# Tuning a minibinder against an S8 serine peptidase

Let's begin with the target, an S8 family serine peptidase from Actinomycetes: MSGDFAAHYNHPGVAMVASSGDEGFTVPNAPAVYGNVVAVGGTSLTRSGNPRGWAESAWQKATSGCSAWVAKPAWQADPNCPGRTVADVSAVADPKTGPAVYETTIEAGWAVIGGTSASSPFIAGVIALAGHHGQYPDASRLYTNAAQLNDTVGGSNVQGEDCGGDYLCTAVPGYDAPTGNGTPNGLAAF

And here is the starting design, a minibinder of 63 residues: SENRVILPLRDNGEPARVTITRRGDRATLELEPSTVSPETRRIFLIIARVLRSANVRYYYRVS

Here is the predicted structure of the unmutated complex.
């Protein structure tokens, strides 16, 4: 971990929330890469034949990756990244979601803002709504409460470099880098 | 409560940030700098939507 740069985002009593980026599987960047920042990835929400009518998968452009320079936080236990893994949590980011999904899930303003620039403010709002924002010195709360999130399985964010189907670039059961621990299921995880 | 959520952003490559300060059923949304693109200002619509889903009133702070 680069202590000098991380100090700009050390805000006791404040939840710091940042977009993972829109570059797919690659080297993660500041500020999302810092160990005291909640890194927000992205999902695609599409119509489905299932009972809910919707399916959720990793958004192909959501940034995920393994840092070579930020130390692995004690609360991340994923096996194939010796440093900080991005992301921690996700929300819908794919701007190509169909019109009915945008109209029923997100206001018209959401429909014109895509990428993790849309998912990260959504997560910031959810954290503010839950009222526990003083309990986010880092993202660890979302790992402790991961069972309370919607686990996203399916899809990949490979845009160039390939991770060989690993959790670093593929949404697998449990923690995966493209979607983190999953998406909000009400406020319980937050 | 003085608890806050901070969202650092980029506006046309320049640093910006949104701060959400919640007290009870009210929230203040602050954008710094206040002179950002219309696209970046629409981020408030996303946050406002989430707050309204639970009847939290929100107010913009003009810098």
């Amino acid at each position: 971990m680069s202590g000098d740069f991380a100090a700009h985002y050390n805000h006791p009593g404040v939840a710091m929330v940042a977009s993972s980026g829109d570059e797919g599987f690659t080297v993660p960047n500041a500020p999302a890469v810092y160990g005291n920042v909640v890194a927000v990835g992205g999902t695609s929400l599409t119509r489905s034949g299932n009972p809910r009518g919707w399916a959720e998968s990793a958004w192909q452009k959501a940034t995920s990756g393994c840092s070579a320079w930020v130390a692995k936080p004690a609360w991340q236990a994923d096996p194939n990244c010796p440093g900080r893994t991005v992301a921690d949590v996700s929300a819908v980011a794919d701007p190509k979601t169909g019109p009915a999904v945008y109209e029923t899930t997100i206001e018209a303003g959401w429909a014109v803002i895509g990428g993790t620039s849309a998912s990260s403010p959504f997560i910031a709002g959810v954290i503010a709504l839950a009222g526990h924002h003083g309990q986010y010195p880092d993202a660890s709360r979302l790992y402790t409460n991961a069972a309370q999130l919607n686990d996203t399985v399916g899809g990949s964010n490979v845009q160039g470099e390939d991770c060989g189907g690993d959790y670093l670039c593929t949404a697998v059961p449990g923690y995966d880098a493209p979607t983190g621990n999953g998406t909000p299921n009400g406020l319980a995880a937050f | 409560s003085e608890n806050r959520v901070i969202l650092p952003l980029r506006d046309n490559g320049e640093p910006a940030r949104v701060t959400i300060t919640r007290r009870g059923d009210r929230a203040t949304l602050e954008l710094e700098p206040s002179t950002v693109s219309p696209e970046t200002r629409r981020i408030f619509l996303i946050i406002a939507r989430v707050l309204r889903s639970a009847n939290v009133r929100y107010y913009y702070r003009v810098s």

The site had two main parts. A target strand, V14 to S19, paired with the binder's first strand through backbone hydrogen bonds. Beside it, a largely hydrophobic target helix, S120 to A130, met side chains from the binder's helix and first two strands, then led into a loop carrying target H133.

Every structure and every change in binding I'll describe was computed, and none was measured.

## Trial 1: P8L

We started in the binder's first strand, where P8 rested against target Y9, M16 and P31. P8L was predicted to improve binding, and it was carried forward. Leucine kept those neighbours and added a backbone hydrogen bond with target V17, while binder R4 gained one with target G13. Proline lacks a backbone NH, so replacing it probably let the strands pair more fully.

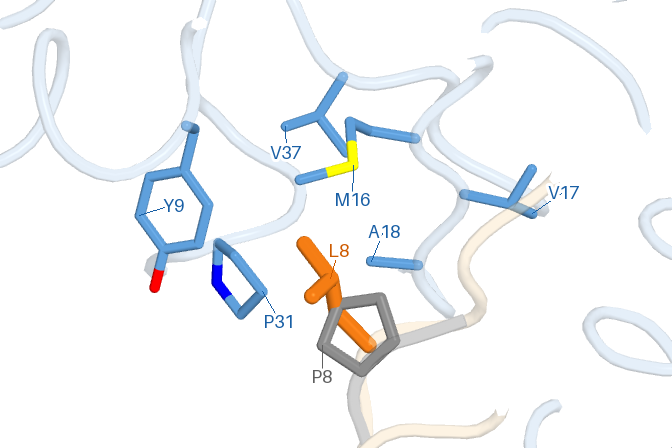
P8L, with the old side chain gray, the new one orange, and target residues including Y9, M16, V17 and P31 blue. Only one of the repeated predictions is pictured each time, with dashes for its possible hydrogen bonds; the text goes by what most predictions agree on, which may be fewer bonds.

## Trial 2: R22W

On the binder's second strand, R22 touched target L129 and hydrogen-bonded to the backbone of A128 and L129. Here's my read on R22W: a predicted loss in affinity. Tryptophan lay against target A128 and H133 and kept only the bond to A128, while binder V50 lost touch with target V126. The bulky ring may have fitted poorly at the helix end.

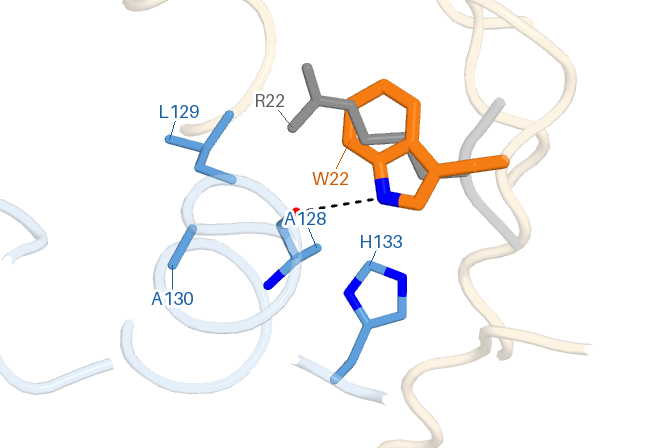
R22W beside target A128, L129 and H133.

## Trial 3: N55G

Binder N55 sat in a loop, without lasting contact with the target. Predicted binding after N55G was on par with the best design so far, so asparagine stayed. Glycine was equally uninvolved, which likely explains the tie.

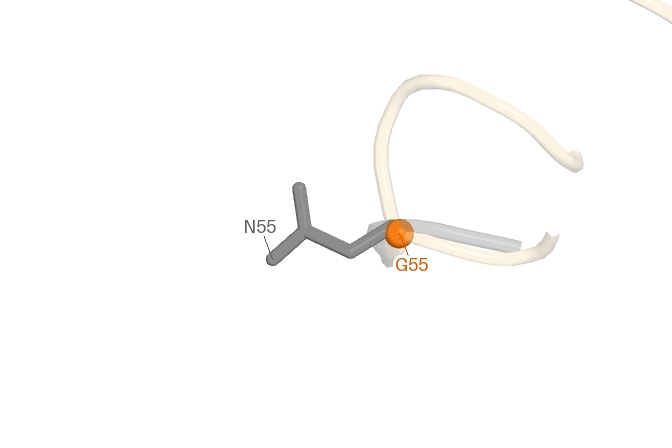
N55G, with no target residue near enough to draw.

## Trial 4: S1G

At the binder's N terminus, S1 just grazed target G13. I'd flag S1G as indistinguishable in predicted binding from the best design so far, and it was not kept. The fleeting contact disappeared, and had apparently contributed little.

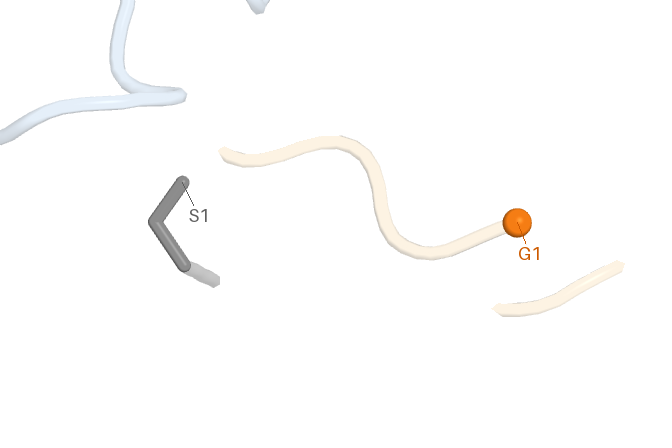
S1G, with the old binder laid onto the new pose and no target residue within drawing range.

## Trial 5: R22K

Back to binder R22 and its bonds to the backbone of target A128 and L129. R22K made no real difference to modelled binding, and arginine stayed. Lysine leaned on both residues without those bonds, suggesting that a long, flexible, positive side chain was enough.

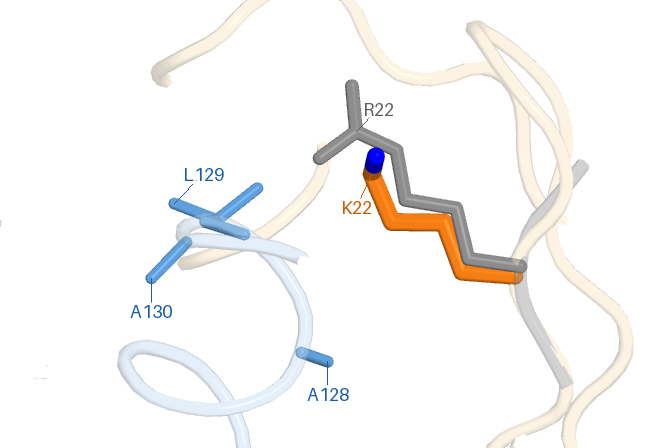
R22K near target A128, L129 and A130.

## Trial 6: I46W

In the binder's helix, I46 nestled among target W110, I113, A118, P121 and F122. My read on I46W was a loss in computed affinity. Tryptophan reached only target I113 and P121, and binder V50 came away from target V126 and L129. I suspect the ring was too large to let the helices settle together.

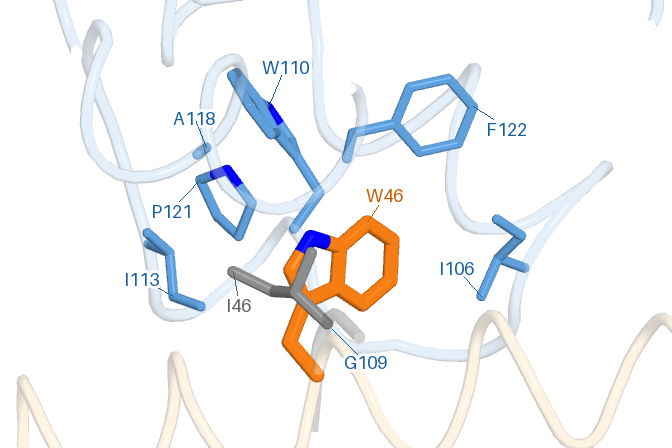
I46W among target W110, I113, A118, P121 and F122.

## Trial 7: V5M

From the binder's first strand, V5 pointed into a patch formed by target A15, A124, I127, A128 and H133. Binding after V5M was predicted to be worse than in the best design so far. Methionine kept those partners and added target V17, and binder L7 reached target A124, but the bond between binder R4 and target G13 went. Despite the extra contacts, the longer side chain may have crowded a space suited to valine.

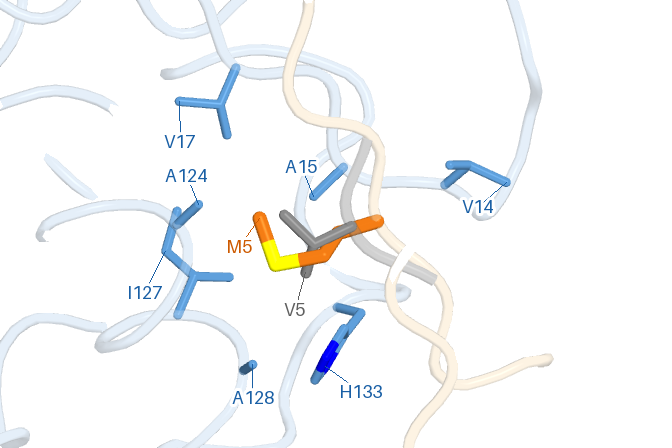
V5M with target A15, V17, A124, I127, A128 and H133.

## Trial 8: L7Q, R49W and L51W

Binder L7 lay against target V17, S120 and P121. In the binder's helix, R49 had no regular partner and L51 touched target L129. I'd flag L7Q, R49W and L51W together as far looser, by prediction, than the best design so far. The variant could not be placed reliably, so I have no new contacts to describe. Burying a polar glutamine or adding large rings could each have hurt, and this trial could not separate them.

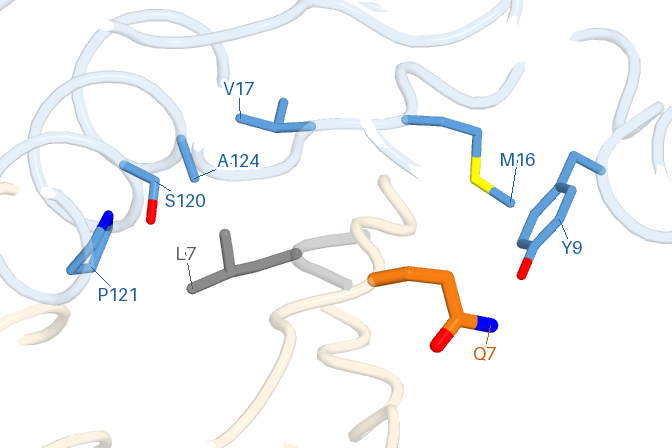
L7Q, with the variant laid onto the earlier design's pose, near target V17, S120 and P121.

## Trial 9: N3S, R10N and R22K

Binder N3 touched target H133 and bonded to it through its own backbone, binder R10 brushed target A30, and binder R22 held the end of the target helix. Together, N3S, R10N and R22K left predicted binding about the same, and none was kept. Serine still touched and hydrogen-bonded to target H133, asparagine found no steady partner, and lysine rested on target L129. Binder L8 also lost target Y9. These rim positions seemed tolerant of polar swaps, although opposing effects could have cancelled.

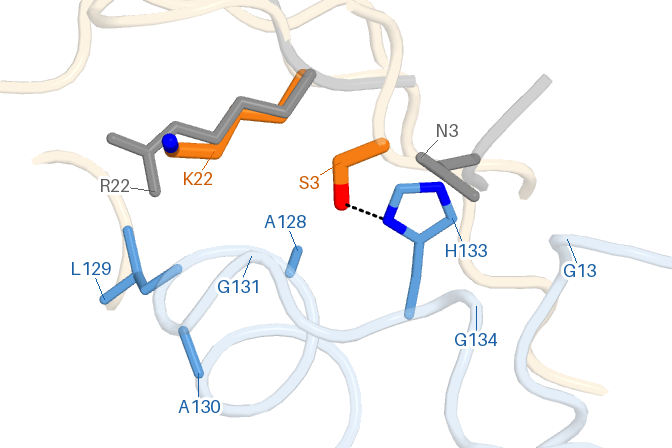
N3S and R22K near target A128, L129 and H133.

## Trial 10: V5L, L8I and S53Y

Binder V5 filled its patch between the target's strand and helix, binder L8 met target Y9, M16 and P31, and binder S53 skimmed target L129. Here's my read on V5L, L8I and S53Y: a large predicted loss in affinity. The new leucine gained target V17 but lost A128. Isoleucine kept its predecessor's interactions and added target A18, while tyrosine made no lasting contact. As with V5M, binder L7 reached target A124 and binder R4 lost its bond to target G13. That echo hints at crowding at position 5, but no single substitution can take the blame.

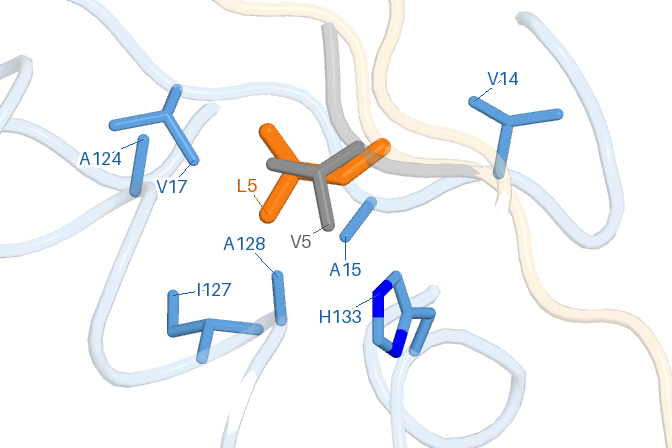
V5L with target A15, V17, A124, I127 and A128.

## Trial 11: R17H

On the binder's second strand, R17 had no steady hold on the target. Modelled binding after R17H was level with the best design so far, which stood. Histidine also stayed clear, so there was probably little to change.

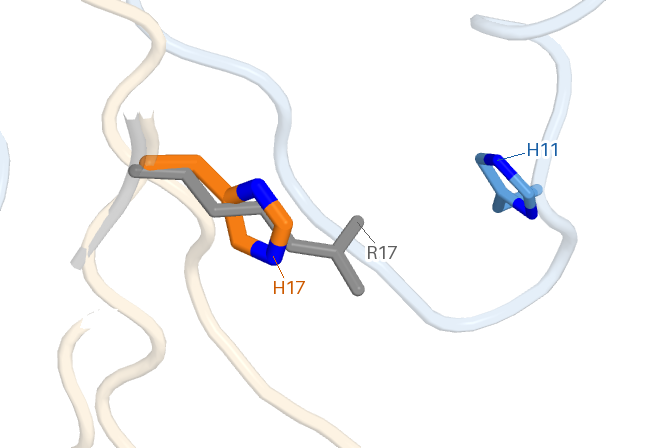
R17H near target H11.

## Trial 12: I20Q

Further along that strand, binder I20 covered target A124 and A128. I'd flag I20Q as far weaker in predicted binding than the best design so far. Glutamine only brushed those alanines, and the binder shifted on the target. Their methyl groups offer an amide no hydrogen-bond partner, so this spot probably needed a hydrophobic side chain.

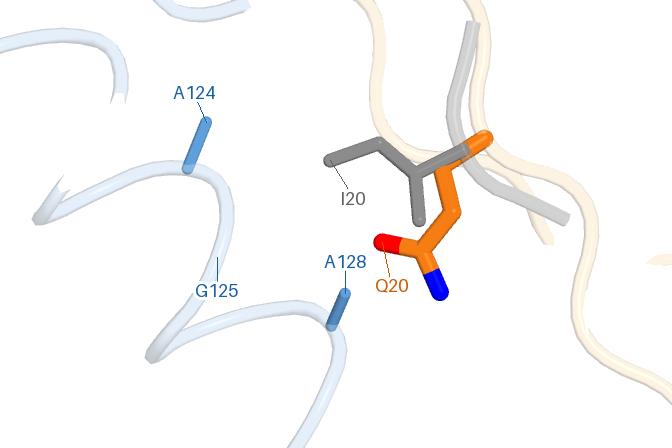
I20Q opposite target A124, G125 and A128.

## Trial 13: N3T, R4Y and R22W

Binder N3 engaged target H133, binder R4 touched target V14 and paired with G13 and A15, and binder R22 bonded to target A128 and L129. The combination of N3T, R4Y and R22W was predicted to impair binding. Threonine moved to target V14, tyrosine met target H133 and kept only the A15 bond, and tryptophan lay on target A128 without hydrogen bonds. Binder V5 lost target H133. R22W had been unfavourable alone, making it a plausible contributor.

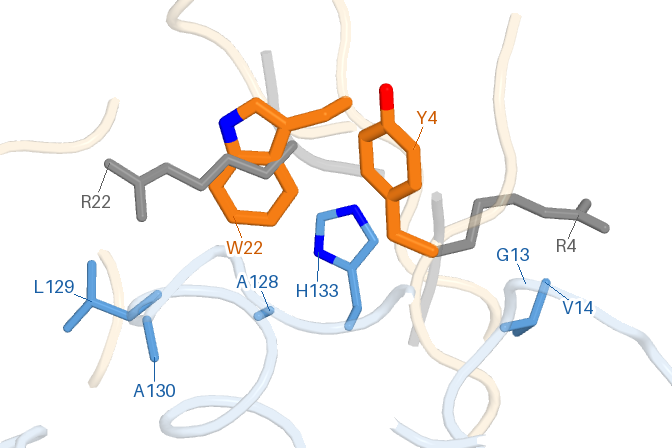
R4Y and R22W with target V14, A128, L129 and H133.

## Trial 14: N3T, A54G and Y60L

Again binder N3 began against target H133. Binder A54 touched target L129, while Y60, on the binder's fourth strand, had no regular target contact. My read on N3T, A54G and Y60L was a predicted gain in affinity, and all three were carried forward.

Threonine now touched target G131 and bonded to its backbone, and the backbone of binder E2 bonded to target H133. Glycine only grazed target L129, and leucine stayed off the interface. Binder R4 lost its bond to target G13, so that bond was evidently dispensable, and binder V5 lost target H133. The rearranged N terminus may have helped, but none of these substitutions was tested alone.

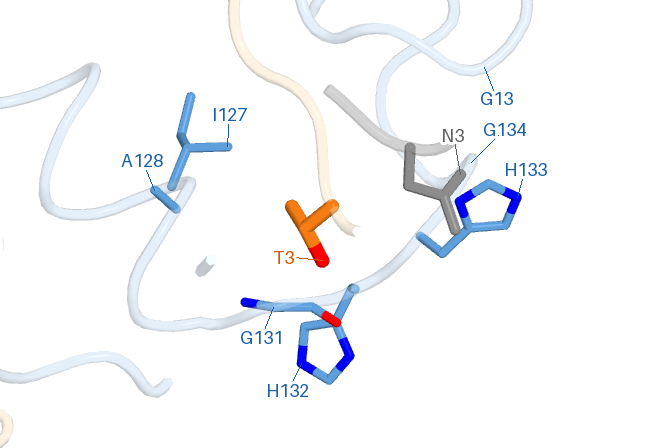
N3T beside target G131, H132 and H133.

## Trial 15: L9F

In the binder's first strand, L9 made no persistent contact with the target. Predicted binding after L9F was better than that of the best design so far, and the substitution was kept. Phenylalanine made no such contact either, so the contacts don't explain this gain.

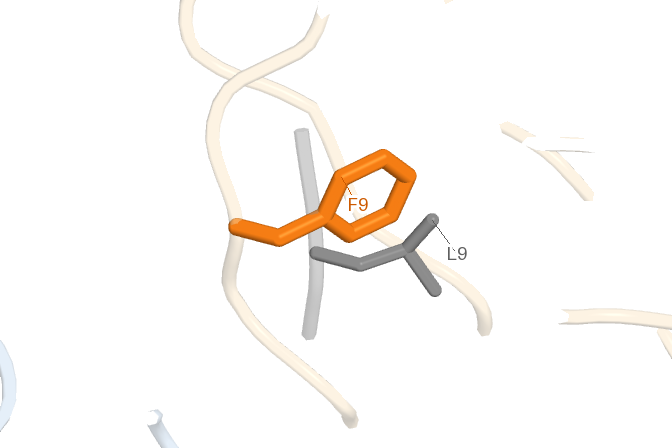
L9F, with no target residue close enough to show.

## Trial 16: L8Q

By now, binder L8 touched target M16 and P31 and paired with V17. I'd flag L8Q as a predicted tie with the best design so far, so leucine stayed. Glutamine traded target M16 for Y9 but kept P31 and the backbone bond, which suggests that the bond mattered more than a hydrophobic side chain.

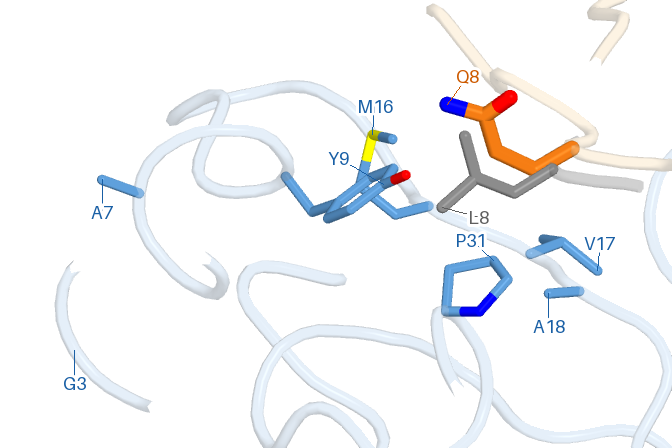
L8Q among target Y9, M16, V17 and P31.

## Trial 17: L8F

The same binder leucine, against target M16 and P31, next became an aromatic residue. L8F made no appreciable difference to computed binding and was not adopted. Phenylalanine added target Y9 and preserved the other interactions, including the V17 bond, again pointing to the backbone as what counted.

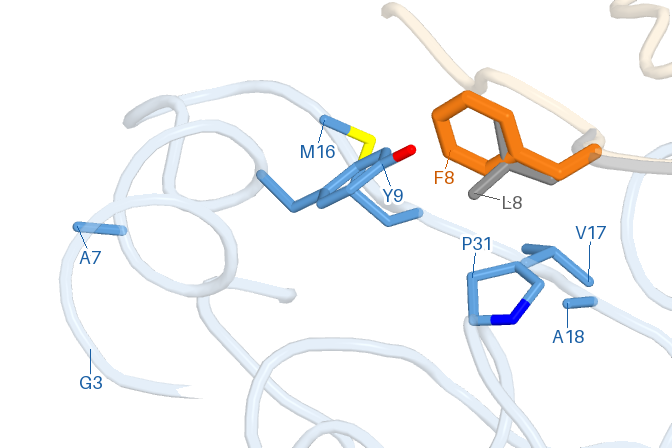
L8F among target Y9, M16, V17 and P31.

## Trial 18: R4T

Binder R4 lay on target V14 and paired with A15. Here's my read on R4T: no real difference in predicted affinity, and arginine stayed. Threonine kept both interactions, though binder V50 lost target L129. Threonine suits strands, and the pairing probably did not need arginine's charge.

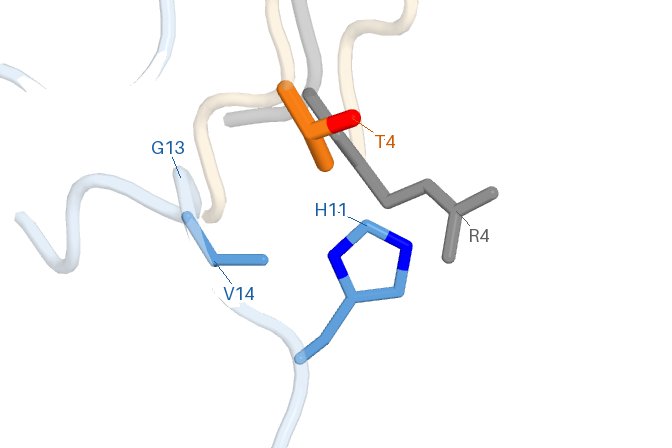
R4T near target H11, G13 and V14.

## The design with N3T, P8L, L9F, A54G and Y60L

The best design overall came from trial 15. It was predicted to bind far better than the start, with a confidently modelled interface.

Here is its sequence: SETRVILLFRDNGEPARVTITRRGDRATLELEPSTVSPETRRIFLIIARVLRSGNVRYYLRVS

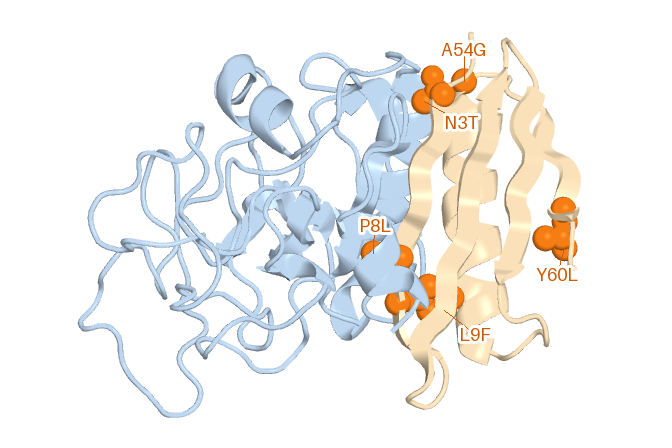
The final complex, with the target pale blue, the binder pale orange, and side chains that differ from the start as orange spheres.

So what does this target want? The predictions favour a binder strand that pairs with target A15 and V17 through binder positions 4, 6 and 8. Position 8 seems to need a backbone NH: leucine, glutamine and phenylalanine fared alike, and proline is the residue to avoid. Position 4 accepted arginine or threonine.

Against the target helix, the predictions favour modestly sized hydrophobic side chains, especially binder V5, I20 and I46, with L7, I43, I47 and V50 completing that surface. At binder position 22, either arginine or lysine suited the helix end. They also favour binder F9, for reasons the contacts left open, and T3, G54 and L60 as a set.

They argue against extra bulk at binder positions 5, 22 and 46, and against a polar side chain at position 20. The predicted recipe is to complete the backbone pairing and keep the hydrophobic surface snug without overfilling it.